# Side-chain swaps in an antibody Fv designed against a protochlorophyllide reductase subunit B-like domain

The target was a Bacillales protein containing a light-independent protochlorophyllide reductase subunit B-like C-terminal domain.

Target sequence: MKWQDESAQLLDELMKPLPVFVRPMAKKSIKSKVEQVAQQAGAEEVNKDHVVRGYIMAAPDKSRAVTALEANQIDLSPYADLLK

Starting Fv, numbered sequentially along each chain: VH: EVKLEESGGGLVQPGGSMKLSCVASRFISRIPLLNWVRQSPEKGLEWVAQILSYGENPATHYAESVKGRFTISRDDSKSSVYLQMNNLRAEDTGIYYCTGLDENNWGQGTLVTVSA VL: DIVMTQAAPSVPVTPGESVSISCRSSKSLEHEDGIHELYWFLQRPGQSPQLLIYRADIRASGVPDRFSGSGSGTAFTLRISRVEAEDVGVYYCMQWSEGNSTFGAGTKLELK

Folding the sequences together gives this model.
Amino acid sequence: MKWQDESAQLLDELMKPLPVFVRPMAKKSIKSKVEQVAQQAGAEEVNKDHVVRGYIMAAPDKSRAVTALEANQIDLSPYADLLK
Amino acid sequence: EVKLEESGGGLVQPGGSMKLSCVASRFISRIPLLNWVRQSPEKGLEWVAQILSYGENPATHYAESVKGRFTISRDDSKSSVYLQMNNLRAEDTGIYYCTGLDENNWGQGTLVTVSA
Amino acid sequence: DIVMTQAAPSVPVTPGESVSISCRSSKSLEHEDGIHELYWFLQRPGQSPQLLIYRADIRASGVPDRFSGSGSGTAFTLRISRVEAEDVGVYYCMQWSEGNSTFGAGTKLELK
Repeated sequence: MKWQDESAQLLDELMKPLPVFVRPMAKKSIKSKVEQVAQQAGAEEVNKDHVVRGYIMAAPDKSRAVTALEANQIDLSPYADLLK
Repeated sequence: EVKLEESGGGLVQPGGSMKLSCVASRFISRIPLLNWVRQSPEKGLEWVAQILSYGENPATHYAESVKGRFTISRDDSKSSVYLQMNNLRAEDTGIYYCTGLDENNWGQGTLVTVSA
Repeated sequence: DIVMTQAAPSVPVTPGESVSISCRSSKSLEHEDGIHELYWFLQRPGQSPQLLIYRADIRASGVPDRFSGSGSGTAFTLRISRVEAEDVGVYYCMQWSEGNSTFGAGTKLELK
């Protein structure tokens, strides 16, 4: 599935809090969820909204996810239901 | 401030089996990469196994000395991680800790003694 | 596996002195962006290990600033300035570069 450049960049930035050797495994799992979100939305390519939604859904801890998203200047107000 | 508590240790004969549990005081998912580390006077600290919590099929890794004998698993609904230990040997004797390593979360440990 | 070597099994110290504890790896620990996944732990008598330093030079939360880490590649140092009695224990370095983490044998800090 095709990804916008800024979406791929955001996913890479979200991995930086993790130990380096873990990042590829975590990224693969998150990428899978992001693509599911995009497919269910009927999208032809992945945008940043899909990345944020998939990341929140795949992340094991919502508070860590919030910290990482805020460090990347993401407005969390559209995602309140997912962060509950 | 996720606190971890190990249990399930005890005395076991060589060749026997034992299952260790690690229970978190809060959501264990806040420690996405959880490890078992053991300690003995002869070998000091020795990493045993790890499990990553991202995704539905979490990645696992094992020390060469325990591959094929030990299985790490997790059940987030019970806030728990487990270590199934089979075909135990005397060199498996030690205090077993569960820990995030990079999260500074260590339990108090549970003693496993493998002795005839 | 990457072998971690702490050449000194113990280091005697007088309170108020500064000391350094060395750790070497059998392989470079440098990853992309210059990060070294090299960790220092202290285990005080009768206690579980506690994290002091991660990524070679970053202090864990709550660790006093008299503890500092340095080094790169294959050679790393933990420095303890103005040693206090509570610093007694065993110091371990650990690498976590390739999934399989490995620990040094430990260096015991003892009061003279």

All structures and outcomes were computed rather than measured, so any effect on binding is only a plausible estimate.

## 1. Heavy-chain Y54N and light-chain G99L

This variant fell far behind the starting design, the initial reference, in the prediction. Y54 in CDR-H2 had rested against target L18, A26, I30, A59 and P60, while G99 in CDR-L3 had grazed target F21. The variant could not be placed reliably. Losing a ring from so hydrophobic a patch was a plausible cause, although the swaps were not separated.

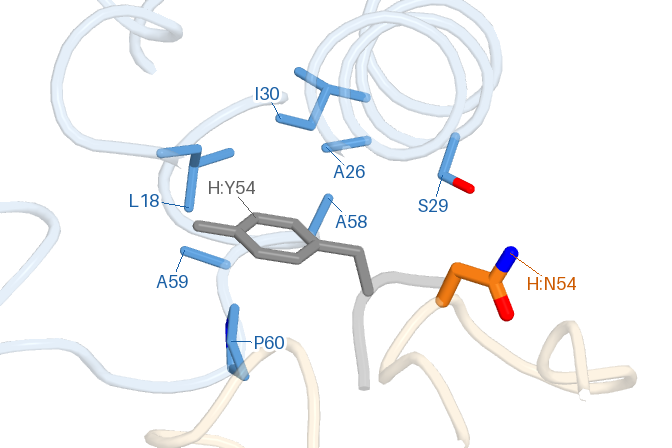
Heavy-chain Y54N laid onto the earlier pose near target L18, A26, I30 and P60, with the old side chain gray, the new one orange and target residues blue. Here and below, any dashes link polar atoms that lie close in one sampled model; a bond that most other predictions lack is treated as absent in the text.

## 2. Light-chain G99E

The prediction put this variant about level with the reference, which was retained. Glutamate reached target F21 more fully than glycine, presumably through its methylene groups. Heavy-chain P32 gained target L18, but heavy-chain S53 and Y54 lost target P60 and A59, respectively, perhaps cancelling any benefit.

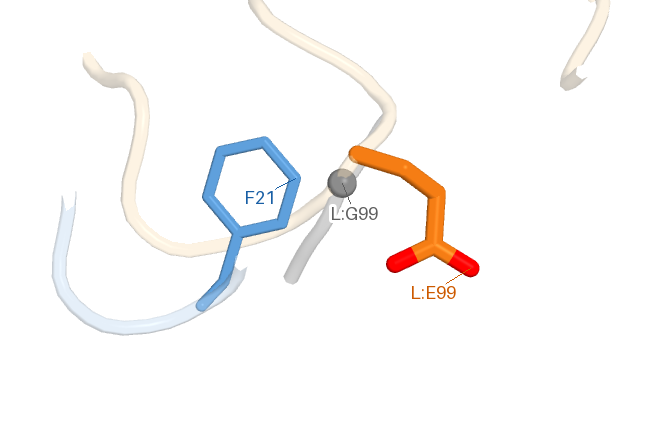
Light-chain G99E beside target F21.

## 3. Heavy-chain R30M

Methionine at this CDR-H1 position came out behind in the prediction. Arginine had lain against target D61 and formed a salt bridge with it, and the variant had no dependable pose. Methionine is long but uncharged, which suggested that the charge or hydrogen bonding mattered.

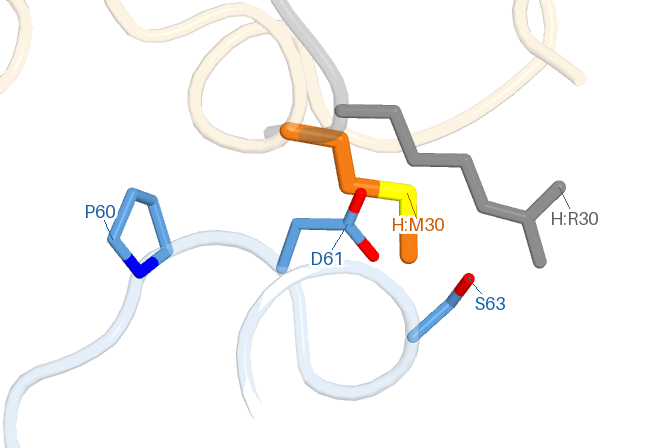
Heavy-chain R30M near target P60, D61 and S63.

## 4. Heavy-chain D102E and light-chain R55N

Together these swaps finished behind the reference in the prediction. D102 in CDR-H3 had only brushed target P19, whereas R55 in CDR-L2 had hydrogen-bonded to the backbone of target L18, despite the nearby positive charge of target R23. The variant's placement was uncertain. Asparagine may have been too short for that bond, but either swap could have contributed.

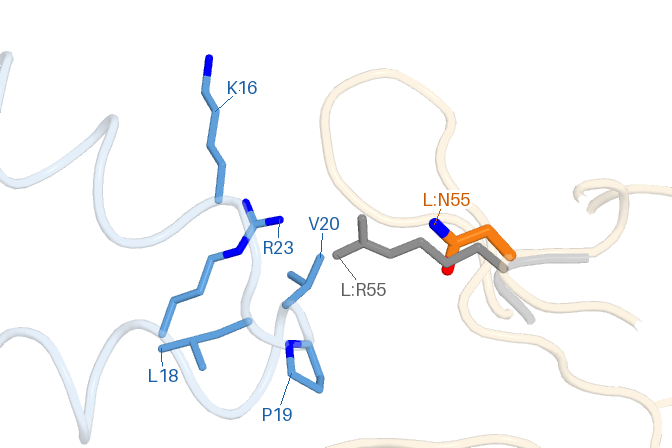
Light-chain R55N laid onto the earlier pose near target K16, L18 and R23.

## 5. Heavy-chain P32I/S53K

This variant came out ahead in the prediction and became the reference. In CDR-H1, I32 kept proline's contact with target R64 and added P60, a suitable nonpolar partner. In CDR-H2, K53 made less contact with P60 than serine had. Heavy-chain S29 exchanged its P60 contacts for a hydrogen bond to target D61, and heavy-chain Y54 lost target L18. Neither swap could be credited individually.

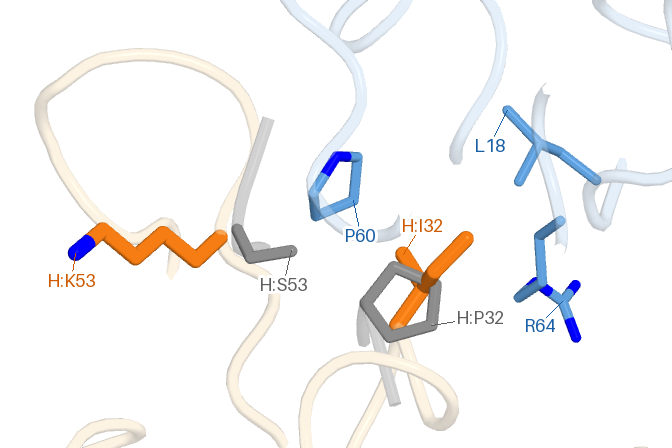
Heavy-chain P32I/S53K with target L18, P60 and R64.

## 6. Heavy-chain R30E/Y54R

The prediction placed this pair far behind the reference. R30 had contacted target D61 and made a backbone hydrogen bond with R64, while Y54 had covered target A26, S29, I30 and P60. No trustworthy pose emerged. Both swaps looked chemically unsuitable, one setting an acid beside an acid and the other bringing charge to a largely nonpolar patch.

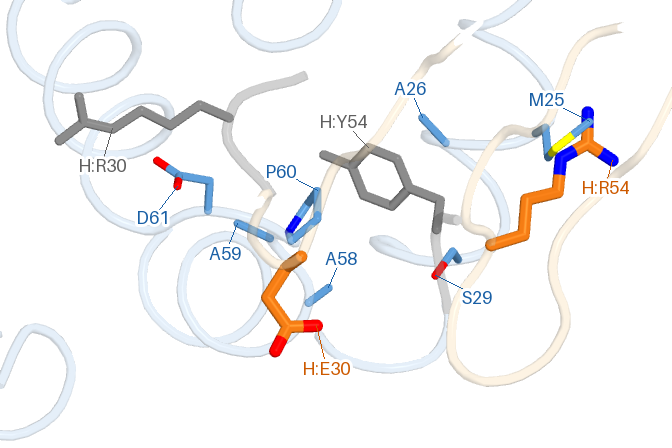
Heavy-chain R30E/Y54R laid onto the earlier pose near target A26, S29, P60 and D61.

## 7. Heavy-chain D102N

Exchanging this CDR-H3 acid for its amide made little difference to the prediction, and the reference stood. Both residues merely skimmed target P19, although light-chain I35 gained contact with target V20. The charge at this peripheral position seemed dispensable.

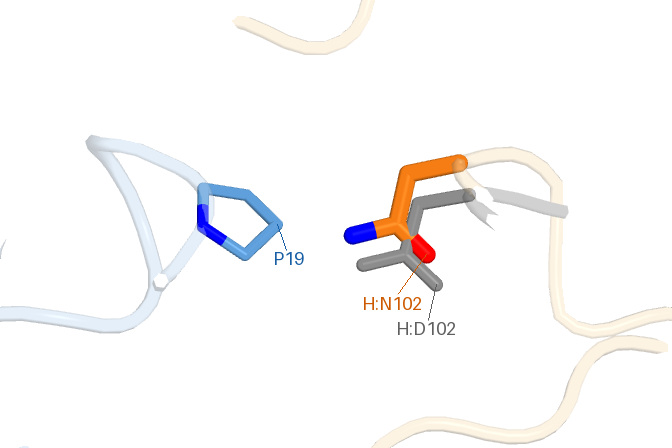
Heavy-chain D102N beside target P19.

## 8. Heavy-chain Y54L

Leucine came out far behind tyrosine in the prediction. The ring had spanned target A26, S29 and I30 on a helix and P60 in a loop, and without it the complex could not be modelled with confidence. Hydrophobicity alone was apparently insufficient, perhaps because leucine lacks tyrosine's reach and flat face.

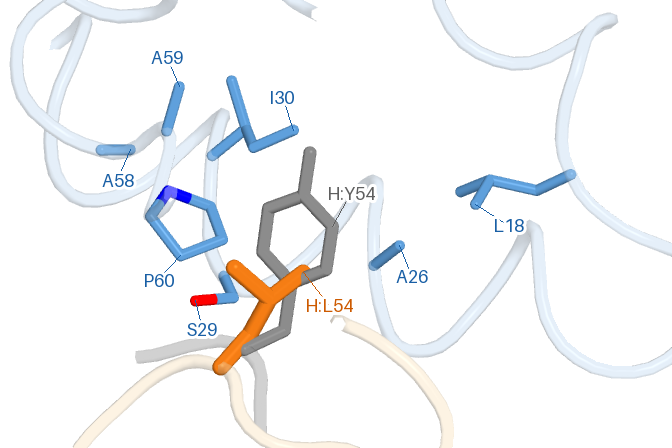
Heavy-chain Y54L near target A26, S29, I30 and P60.

## 9. Heavy-chain I32E/G55E

With these two glutamates, the variant trailed the reference in the prediction. Where I32 had touched target P60 and R64, E32 contacted P60 and D61, hydrogen-bonded to the D61 backbone and formed a salt bridge with R64. In CDR-H2, E55 met target M25 but lacked glycine's backbone hydrogen bond with target S29, a bond that heavy-chain Y54 now made.

Elsewhere, heavy-chain S29 and R30 lost contacts with target D61, and heavy-chain L33 lost target F21. These losses, or the cost of burying charge, may have outweighed the new bonds.

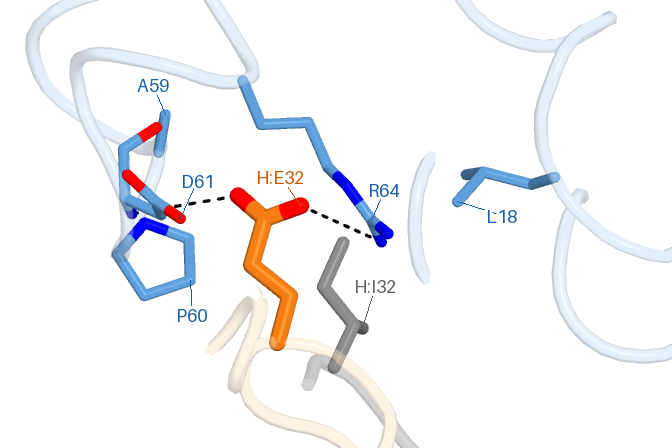
Heavy-chain I32E with target P60, D61 and R64.

## 10. Light-chain I35L/G99D

This combination also ended behind in the prediction. In CDR-L1, L35 settled against target V20, where isoleucine had only grazed V20 and R23. D99 lost glycine's slight contact with target F21, which light-chain E98 picked up. Heavy-chain Q50 and A59 lost target F21 and M25, respectively. A short carboxylate may suit an aromatic neighbour poorly, but its effect was not isolated.

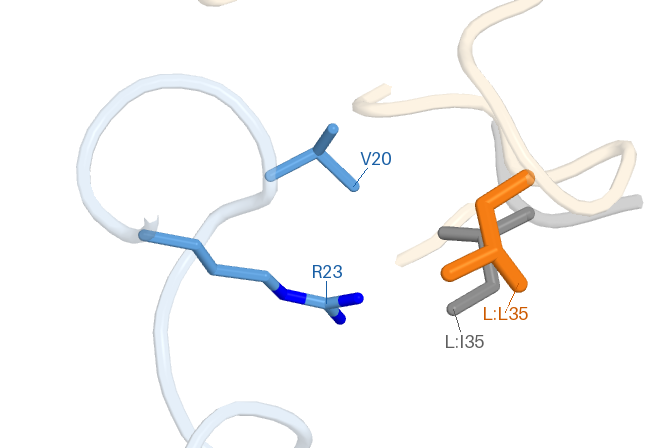
Light-chain I35L beside target V20 and R23.

## 11. Light-chain G99A

Alanine moved the design ahead in the prediction and was carried into the new reference. Its methyl group lay against target F21, which glycine had scarcely reached. Heavy-chain I32 gained target L18 and light-chain I35 gained V20, while heavy-chain Q50 lost F21. Since glutamate had also reached F21 without benefit, the advantage probably lay in making that contact with a small, uncharged group.

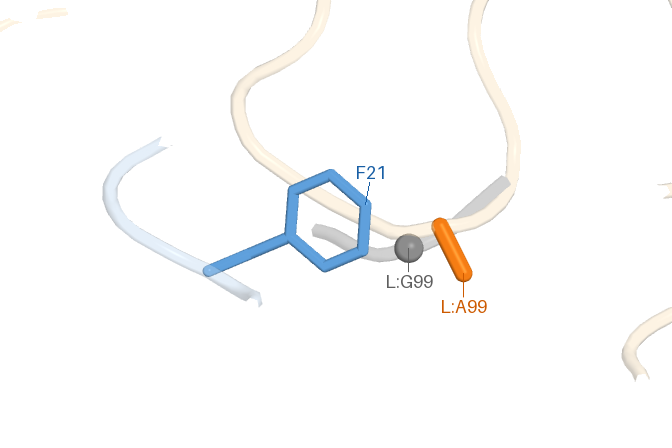
Light-chain G99A beside target F21.

## 12. Heavy-chain P58E

This CDR-H2 swap came out ahead in the prediction, and the variant became the reference. Proline had made no consistent target contact, and glutamate only brushed M25. However, heavy-chain Q50 regained target F21, and heavy-chain Y54 added target M25 and S29. Heavy-chain S29, R30 and I32 lost contacts with target D61, S63 and L18, respectively. The benefit may have been indirect, with removal of proline letting the loop settle against the helix.

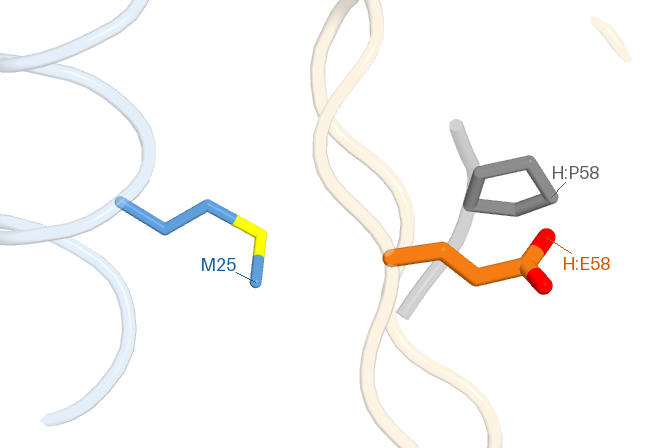
Heavy-chain P58E near target M25.

## 13. Light-chain E98D

Shortening this CDR-L3 acid left the prediction essentially unchanged, and the swap was not kept. Both side chains made only glancing contact with target F21, so their length probably mattered little.

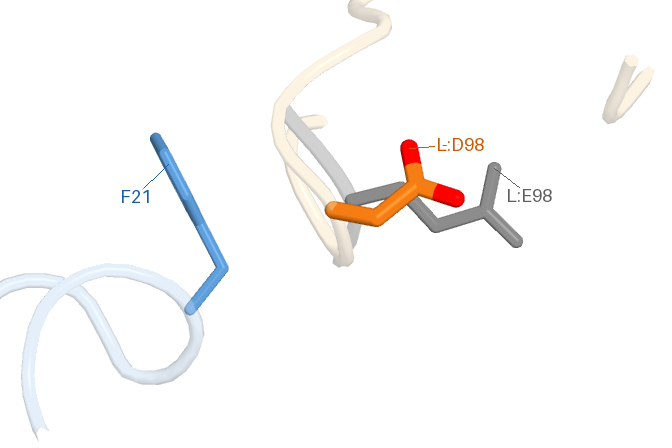
Light-chain E98D near target F21.

## 14. Heavy-chain Y54W

Tryptophan fell behind tyrosine in the prediction. It kept target M25, A26, I30 and P60, added L18, lost S29, and replaced packing against A58 with a hydrogen bond to that residue's backbone. Heavy-chain R30 also gained a salt bridge with target D61 and a hydrogen bond to S63. These contacts did not explain the setback, although the larger ring may have fitted less comfortably.

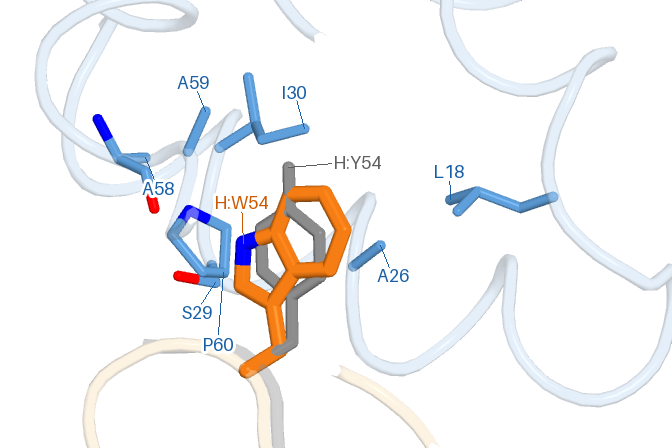
Heavy-chain Y54W among target L18, A26, I30, A58 and P60.

## 15. Light-chain S97V

Valine and serine finished about even in the prediction, so serine stayed. At this CDR-L3 position both were at the margin of target F21, apparently too distant for added hydrophobicity to help.

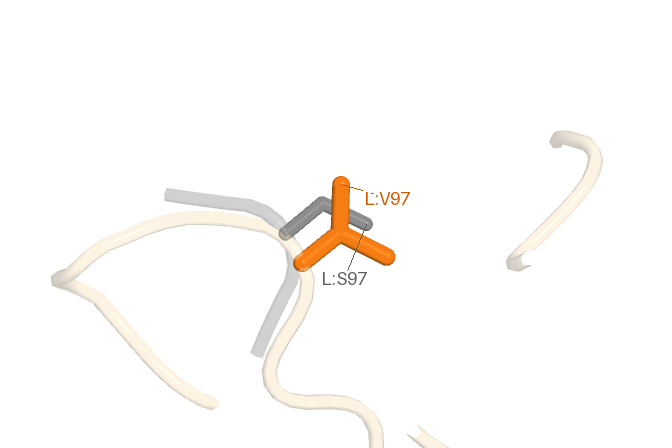
Light-chain S97V, with no target residue close enough to be drawn.

## 16. Heavy-chain I32V

This variant drew level in the prediction and did not replace the reference. By now I32 only skirted target L18, V22 and P60, and valine kept the light contacts with V22 and P60. The extra carbon seemed to contribute little.

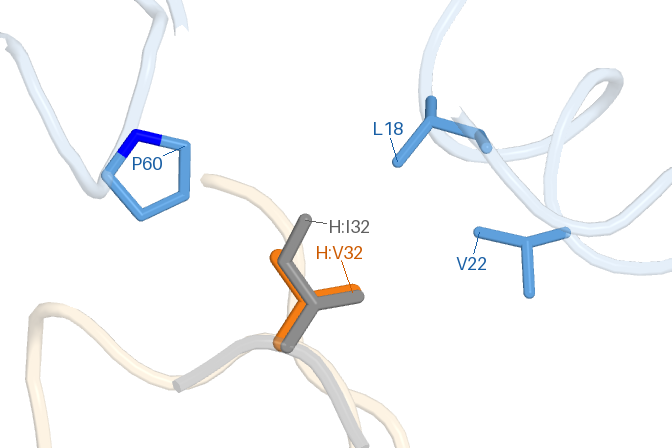
Heavy-chain I32V near target L18, V22 and P60.

## 17. Heavy-chain Y54N

Made alone, this swap came out far behind in the prediction. Tyrosine had contacted target M25, A26, S29, I30, A58 and P60, whereas asparagine only grazed A26 and S29. Heavy-chain L33 lost target F21, and light-chain D33 lost its salt bridge with R23. New contacts from heavy-chain A59 to target M25, light-chain R55 to the P17 backbone and light-chain W96 to P19 did not compensate. The small amide presumably left the patch unfilled, which could also account for the first variant.

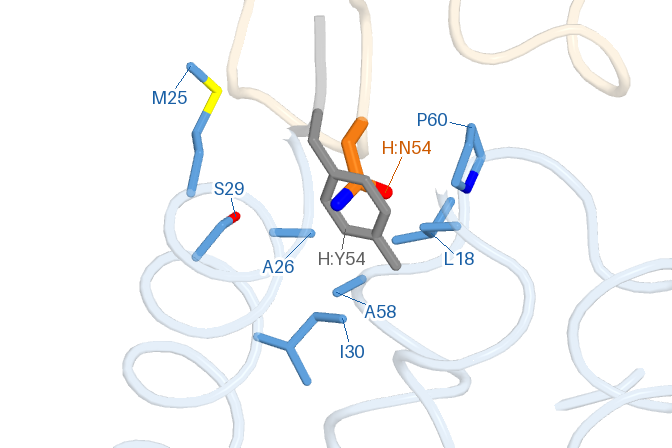
Heavy-chain Y54N near target M25, A26, S29, I30 and P60.

## 18. Light-chain R55L

The prediction put leucine behind arginine here. R55 had hydrogen-bonded to the backbone of target K16 and L18, while L55 made no persistent contact. Those bonds apparently outweighed any repulsion from target R23, consistent with the earlier setback involving the shorter asparagine.

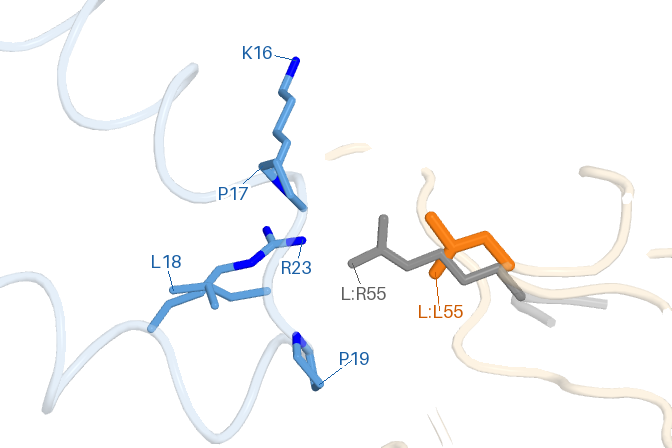
Light-chain R55L near target K16, L18 and R23.

## The final design and what the target favors

The best design combined heavy-chain P32I/S53K/P58E with light-chain G99A. It came out far ahead of the starting design in the prediction, with a moderately confident interface.

Final Fv: VH: EVKLEESGGGLVQPGGSMKLSCVASRFISRIILLNWVRQSPEKGLEWVAQILKYGENEATHYAESVKGRFTISRDDSKSSVYLQMNNLRAEDTGIYYCTGLDENNWGQGTLVTVSA VL: DIVMTQAAPSVPVTPGESVSISCRSSKSLEHEDGIHELYWFLQRPGQSPQLLIYRADIRASGVPDRFSGSGSGTAFTLRISRVEAEDVGVYYCMQWSEANSTFGAGTKLELK

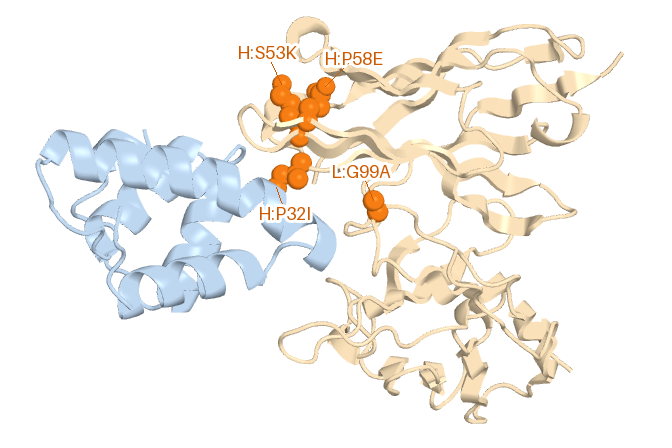
The final complex, with the target pale blue, the binder pale orange and side chains that differ from the start shown as orange spheres.

The predictions favored, above all, tyrosine at heavy-chain 54, spanning target M25, A26, S29, I30, A58 and P60. Around target V20, F21, V22 and M25 they favored largely nonpolar contact, supplied by heavy-chain L33 and L52 and light-chain I35, W96 and a small alanine at 99. Glutamate was preferred to proline at heavy-chain 58, and either isoleucine or valine served at heavy-chain 32.

Among polar contacts, the predictions favored arginine at heavy-chain 30 beside target D61, and at light-chain 55, reaching the K16 and L18 backbone. The final model also paired heavy-chain E103 with target R64, light-chain D33 with R23 and light-chain E37 with the V20 backbone, although these binder positions were never varied.

The predictions argued against replacing the tyrosine, even with tryptophan, or exchanging either arginine for a nonpolar residue. Adding acids at heavy-chain 32 and 55 together was also disfavored, despite a new salt bridge, and the single swaps at heavy-chain 102 and light-chain 97 and 98 offered no predicted gain.